# Designing a nanobody against a DUF971 protein

The target is a DUF971 domain-containing protein from Planctomycetota.

Target sequence: MTPSRLVGTADGLTLEWPDGQRGTVTWKTLRDRCPCAVCRVARAETTPLPDLPVLSLAEARPLRATAMNPVGNYAYQVDFNDGHRSGIFPFDLLRQLSVPSVG

Starting nanobody: QVQLQESGGGLVQAGGSLRLSCAASGTSSPLYSMGWYRQAPGKEREFVATIYVHGFELYADSVKGRFTISRDNAKNTVYLQMNSLKPEDTAVYYCAVYKGRRREPDYWGQGTQVTVSS

Here is the predicted structure of the unmutated complex.
Amino acid sequence: MTPSRLVGTADGLTLEWPDGQRGTVTWKTLRDRCPCAVCRVARAETTPLPDLPVLSLAEARPLRATAMNPVGNYAYQVDFNDGHRSGIFPFDLLRQLSVPSVG
Amino acid sequence: QVQLQESGGGLVQAGGSLRLSCAASGTSSPLYSMGWYRQAPGKEREFVATIYVHGFELYADSVKGRFTISRDNAKNTVYLQMNSLKPEDTAVYYCAVYKGRRREPDYWGQGTQVTVSS
């Protein structure tokens, strides 16, 4: 099932579906659940040591997508503002990750 | 080579609506993304909204829920429906176009003034 509408804001991605369902997923969730090989390897490694507080937090930018591009008739490739662009998210994965919302 | 013709700006009272249009000429292919930036006096130019050729819409937080972007790929035209306008929306609005996956727009319009009075 192909999404009928995709809307991005700083809060995340809102998806509308032909069956009338509507759902929202945060950019963080998409980035954390990116299915590409590099991200799967990173998730399989041990938890990194706790980081020191980021001294430049005032300069940190919220994670978001800068583009979404269709891949065949089954997925979207997502470009993130951290430079990551290898994530190909099948439509059923996008629907699975989204939280239904009141229309 | 791509030429942008903006229209729809003007003076409106707070709470009102305007619809901006931007028609692109000089290309036969749909453009990768078309969108809007704005610049108020004394401020830096800021992103407003963009819509991709495949329909993905992206909005700045300041206009979320009030502005709606749309496009007509056959006409290479982008529209910005601006509802519930506030004096803070007063700015010159610039049409901006990307031909491909770039960090900066490839083409800019001349700008159209939007003035929202209280």

None of these binders has been made or assayed, so every structure and binding effect is a computed prediction.

## 1. p.Glu57Gln and p.Tyr59Lys

Binder Glu57 and Tyr59 pair with a target strand's backbone and touch its Val7, while Glu57 forms a salt bridge with target Arg5. What happens when they become glutamine and lysine?

Predicted affinity decreases, so the starting nanobody remains the parent, the design to build on. No reliable binding mode emerges. Losing either the negative charge or the ring could be responsible.

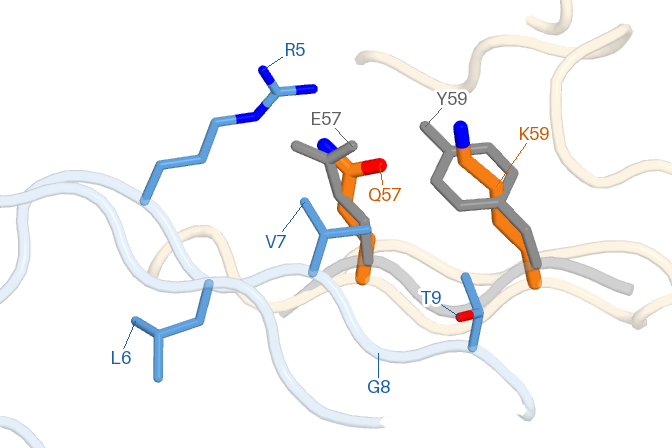
Binder p.Glu57Gln and p.Tyr59Lys, with old side chains gray and new ones orange, beside target Arg5, Val7 and Gly8 in blue. Throughout, dashed lines are the polar contacts of just the one model drawn; the description keeps to bonds found in a majority of the models.

## 2. p.Phe56Ala and p.Arg101Tyr

Binder Phe56 nestles among target Leu6, Gly8, Leu13, Ala67 and Met68, and binder Arg101 bonds with target Gln77 and Asp79. How do alanine and tyrosine compare?

The pair is expected to reduce affinity and is dropped. The complex becomes uncertain, perhaps through lost hydrophobic packing, a lost salt bridge, or both.

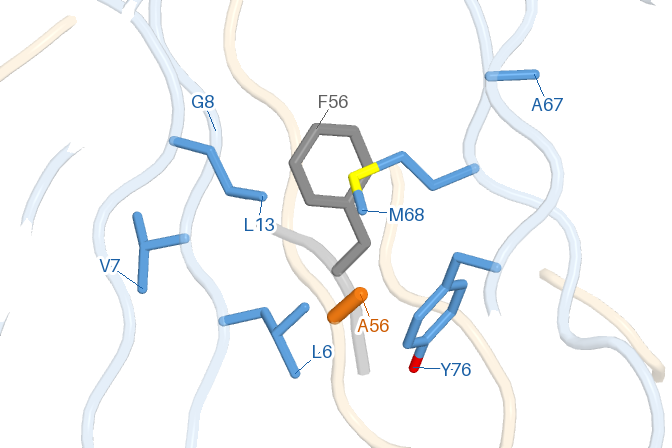
Binder p.Phe56Ala near target Leu6, Leu13 and Met68.

## 3. p.Tyr59Gly

In CDR2, binder Tyr59 rests on target Val7 and makes a backbone hydrogen bond with target Gly8. What does removing its side chain do?

The result is a predicted loss, and the parent stays. The binder's position is unclear, but glycine may both give up packing and loosen the paired strand.

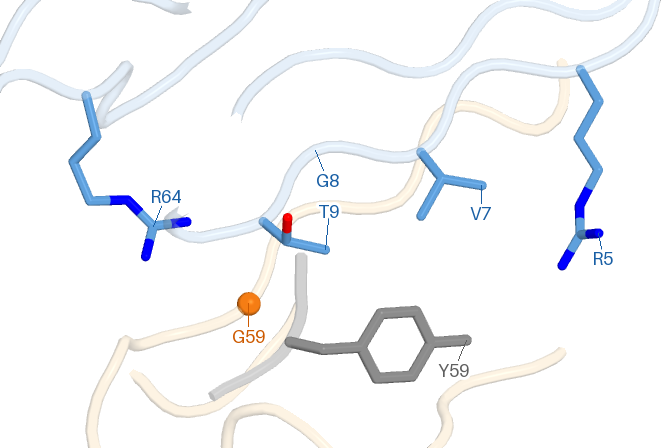
Binder p.Tyr59Gly beside target Val7, Gly8 and Thr9.

## 4. p.Phe56Leu and p.Arg101Leu

Binder Phe56 covers the target's hydrophobic patch around Leu6 and Met68, while binder Arg101 pairs with target Asp79. What if both become leucine?

Predicted affinity decreases sharply, and neither change is kept. With no dependable arrangement of the complex and two changes at once, the cause stays open.

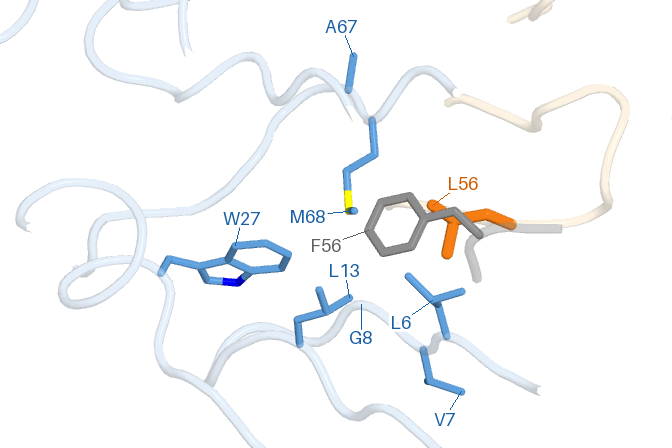
Binder p.Phe56Leu near target Leu6, Trp27 and Met68.

## 5. p.Arg101Ser

In CDR3, binder Arg101 hydrogen-bonds to target Gln77 and forms a salt bridge with Asp79, but also lies near the target's positive Arg85. How does a small, neutral serine fare?

Serine is expected to reduce affinity, so arginine stays. Although the new contacts cannot be trusted, the outcome suggests that arginine's attractions outweigh the repulsion.

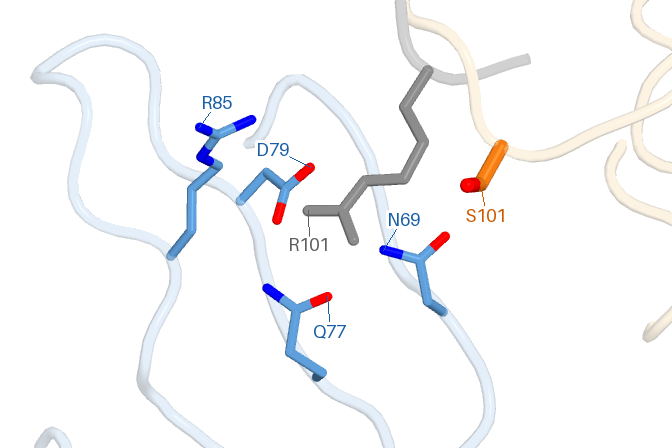
Binder p.Arg101Ser with target Gln77, Asp79 and Arg85.

## 6. p.Tyr52Met

Binder Tyr52, in CDR2, hydrogen-bonds to the backbone of target Thr66 and touches Ala67. What does methionine do here?

Predicted affinity increases greatly, and this design becomes the parent. Met52 gives up the hydrogen bond but lies against both Ala67 and Met68 of the target. A flexible, nonpolar chain probably fits this strand better than a rigid ring. The predicted gain comes even though binder Asp61 now approaches the like-charged target Asp11.

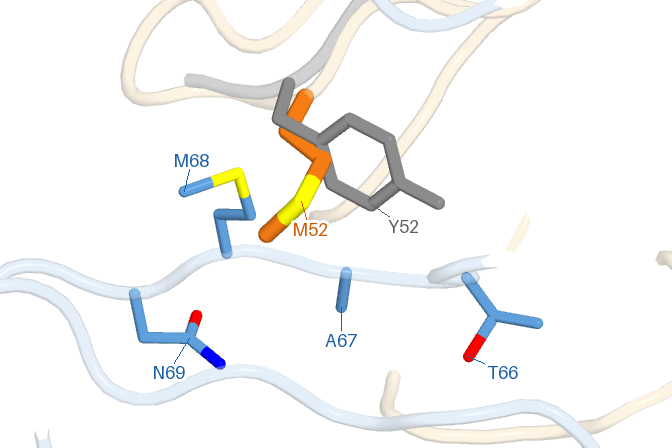
Binder p.Tyr52Met beside target Thr66, Ala67 and Met68.

## 7. p.Phe56Trp and p.Tyr59Phe

In this parent, binder Phe56 also reaches target Trp27, and binder Tyr59 contacts target Val7, Gly8 and Arg64. What comes of exchanging both for other aromatics?

A large predicted loss follows, with no convincing binding mode, and the parent stands. Tryptophan may be too bulky for the patch, though the missing tyrosine hydroxyl could also matter.

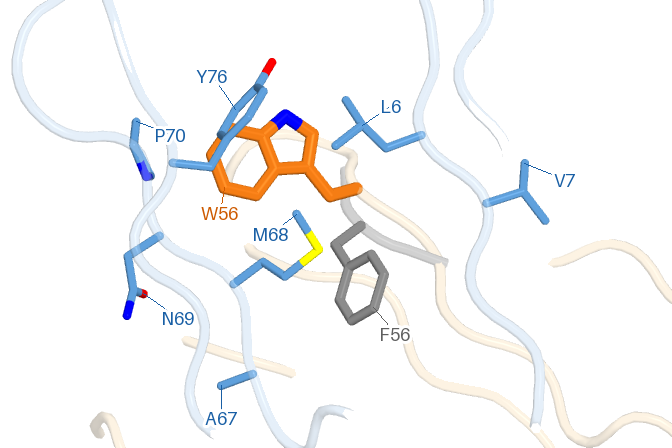
Binder p.Phe56Trp near target Leu6, Met68 and Tyr76.

## 8. p.Phe56Ser

Binder Phe56 sits against nonpolar target residues including Leu6, Leu13 and Trp27. How does serine compare as the only change?

It is expected to reduce affinity greatly and is discarded. The binder cannot be placed reliably, presumably because a small polar group leaves the patch uncovered.

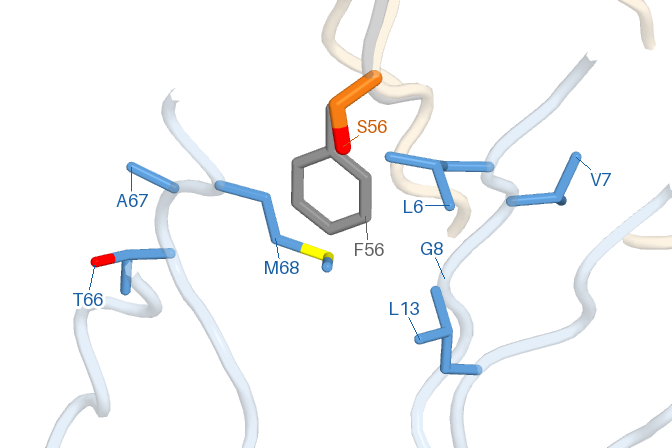
Binder p.Phe56Ser, laid onto the parent's pose, near target Leu6, Leu13 and Met68.

## 9. p.His54Phe

Binder His54, in CDR2, leans on Pro70 in a target loop. What is the effect of a more hydrophobic ring?

Predicted affinity decreases, so histidine is retained. Phe54 touches the same proline, and the contacts do not explain the difference.

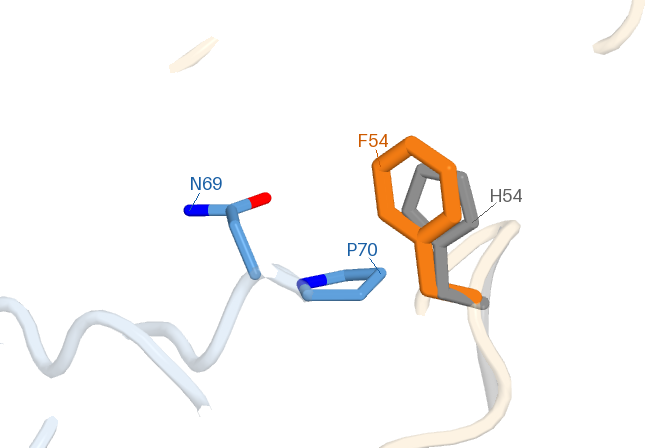
Binder p.His54Phe beside target Asn69 and Pro70.

## 10. p.Ser33Arg

Binder Ser33, in CDR1, makes no lasting contact with the target. What happens with a long, charged arginine?

The change is expected to enhance affinity and joins Met52 in the new parent. Arg33 hydrogen-bonds to the backbone of target Thr66, probably spanning a gap that serine cannot. Binder Asp61 also no longer sits close to target Asp11, which may ease repulsion.

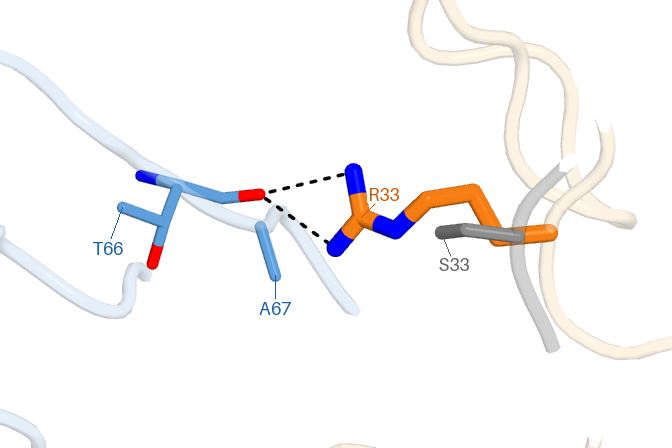
Binder p.Ser33Arg with target Thr66 and Ala67.

## 11. p.Phe56Leu

Binder Phe56 now touches target Leu6, Gly8, Trp27, Ala67 and Met68. How does leucine fare with binder Arg101 left intact?

Predicted affinity decreases steeply, and phenylalanine stays. No trustworthy complex is found, suggesting that hydrophobicity is insufficient without the ring's size and shape.

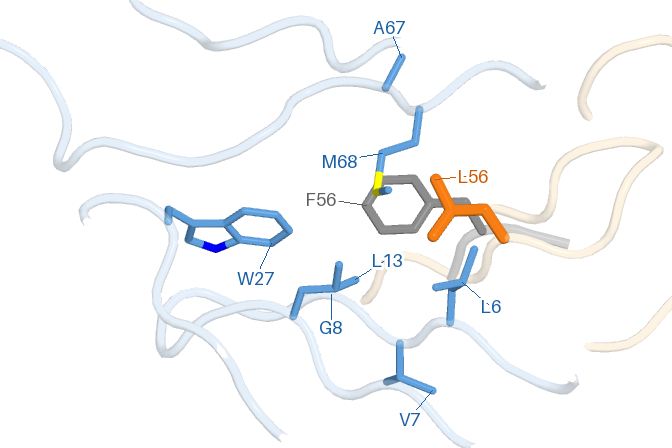
Binder p.Phe56Leu among target Leu6, Trp27, Ala67 and Met68.

## 12. p.Leu58Ile

Binder Leu58, in CDR2, lies over target Gly8. Does moving the side chain's branch point matter?

Predicted affinity is about the same, so the parent is kept. Ile58 touches target Thr66 instead, apparently trading one small contact for another. Binder Arg103 also comes near the like-charged target Arg61.

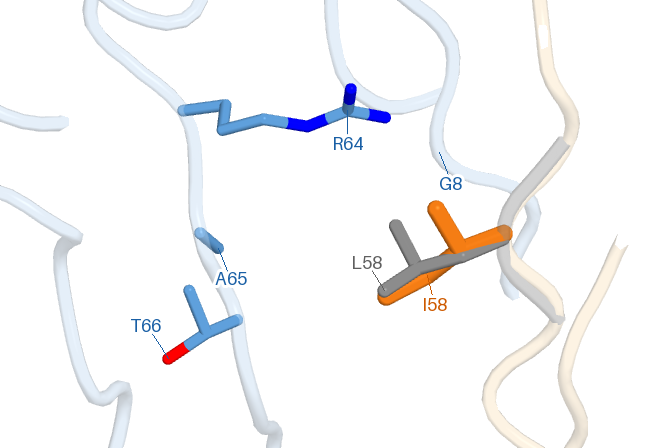
Binder p.Leu58Ile near target Gly8, Arg64 and Thr66.

## 13. p.Phe56Met

Binder Phe56 spans the patch formed by target Leu6, Gly8, Trp27, Ala67 and Met68. What does a flexible methionine make of that space?

The predicted loss is large, and the change is set aside. Met56 reaches only Leu6 and Met68. Binder Met52 also loses contact with target Met68, and binder Glu57 with target Val7, so the ring may support its neighbours' packing too.

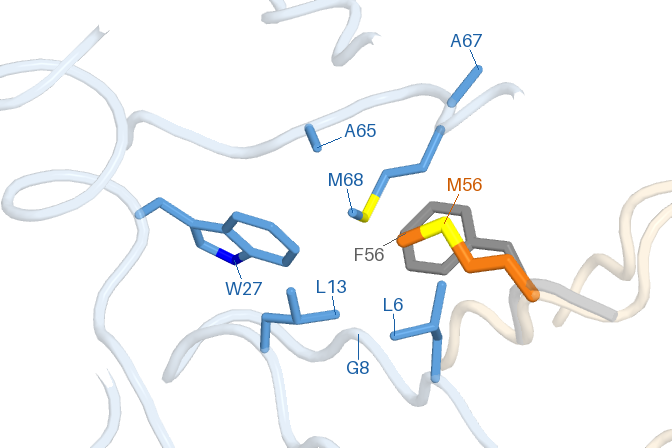
Binder p.Phe56Met among target Leu6, Trp27 and Met68.

## 14. p.Asp106Gln

Binder Asp106, in CDR3, has no consistent partner on the target. What follows from removing its charge?

Affinity is expected to stay roughly level, and the parent remains. Gln106 finds no partner either, which probably explains the result. Binder Arg103 again approaches target Arg61.

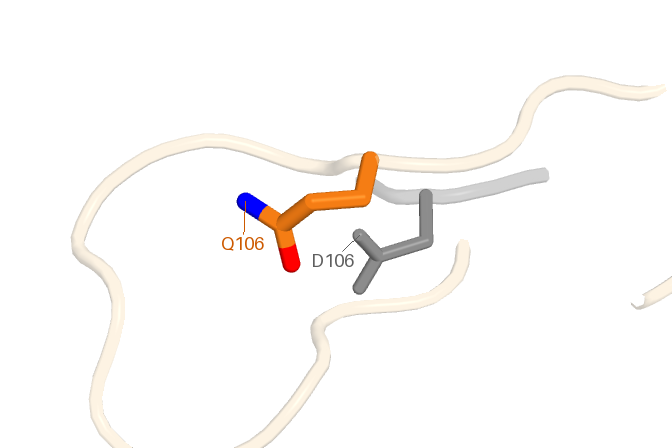
Binder p.Asp106Gln, with no target residue close enough to draw.

## 15. p.Lys99Glu and p.Gly100Glu

Neither Lys99 nor Gly100 in the binder's CDR3 steadily touches the target. What if both become negative glutamates?

Predicted affinity hardly moves, and the pair is not adopted. Neither glutamate engages the target, so these charges may be too distant to matter.

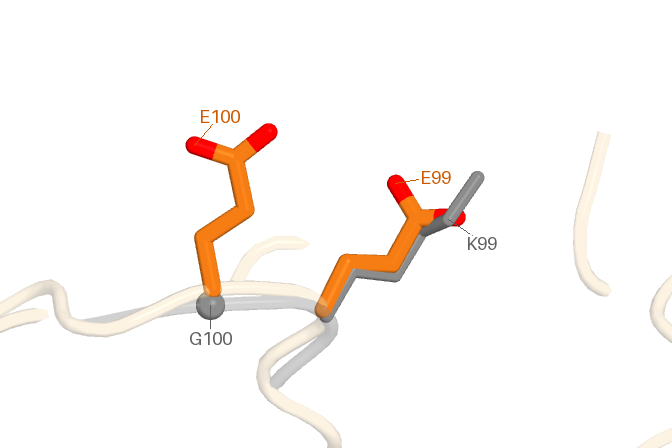
Binder p.Lys99Glu and p.Gly100Glu, with no target residue in drawing range.

## 16. p.Leu58Glu

Binder Leu58 contacts target Gly8 from the middle of the paired strand. How does glutamate fare in this setting?

It brings a large predicted loss and is rejected. The binding mode is unresolved, but partly burying a charge against the target's backbone is plausibly costly.

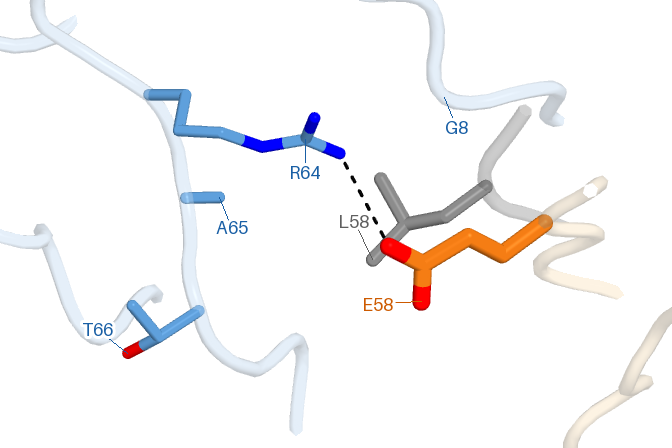
Binder p.Leu58Glu near target Gly8, Arg64 and Thr66.

## 17. p.Leu58Tyr and p.Lys99Glu

Binder Leu58 touches only target Gly8, and binder Lys99 has no stable contact. What happens with tyrosine and glutamate in their places?

Predicted affinity increases, and both changes are carried forward. Tyr58 settles against target Gly8, Thr9, Trp27 and Arg64 and hydrogen-bonds to the backbone of Thr9 and Ala10, while Glu99 remains unengaged. Elsewhere, binder Asp61 loses its hydrogen bond to target Ala10, and binder Arg103 nears target Arg61. The added packing and hydrogen bonds offer a plausible explanation, but neither change is tried alone, so the predicted gain belongs to the pair.

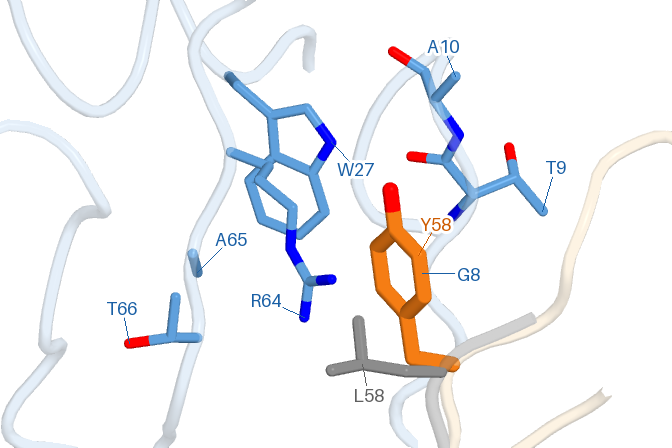
Binder p.Leu58Tyr with target Gly8, Thr9, Ala10, Trp27 and Arg64.

## The best design

The best design combines p.Ser33Arg, p.Tyr52Met, p.Leu58Tyr and p.Lys99Glu. Its interface is modelled confidently, with a large predicted gain over the start.

Final sequence: QVQLQESGGGLVQAGGSLRLSCAASGTSSPLYRMGWYRQAPGKEREFVATIMVHGFEYYADSVKGRFTISRDNAKNTVYLQMNSLKPEDTAVYYCAVYEGRRREPDYWGQGTQVTVSS

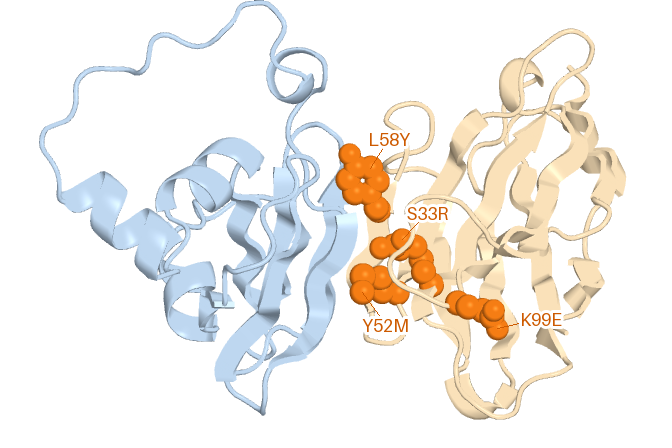
The whole final complex, with the target pale blue, the binder pale orange and the changed side chains as orange spheres.

## What this target wants from a binder

The predictions favor an interface centred on CDR2, with phenylalanine at binder position 56 covering the target's hydrophobic patch around Leu6, Trp27 and Met68. Alongside it, binder Glu57 and Tyr59 pair with the target strand, with Glu57 also matching target Arg5. Flexible, nonpolar Met52 suits target Ala67 and Met68, and His54 is preferred to phenylalanine against target Pro70.

Around this core, they favor long, positive binder side chains: Arg33 to reach the backbone of target Thr66, and Arg101 to meet target Gln77 and Asp79. Binder Tyr58, offering both a ring and a hydroxyl, is favored in combination with Glu99.

They argue against replacing binder Phe56, even with leucine or methionine, and against glutamate at 58, glycine at 59 or serine at 101. Changing only the charges at binder positions 99, 100 or 106 is expected to do little for affinity.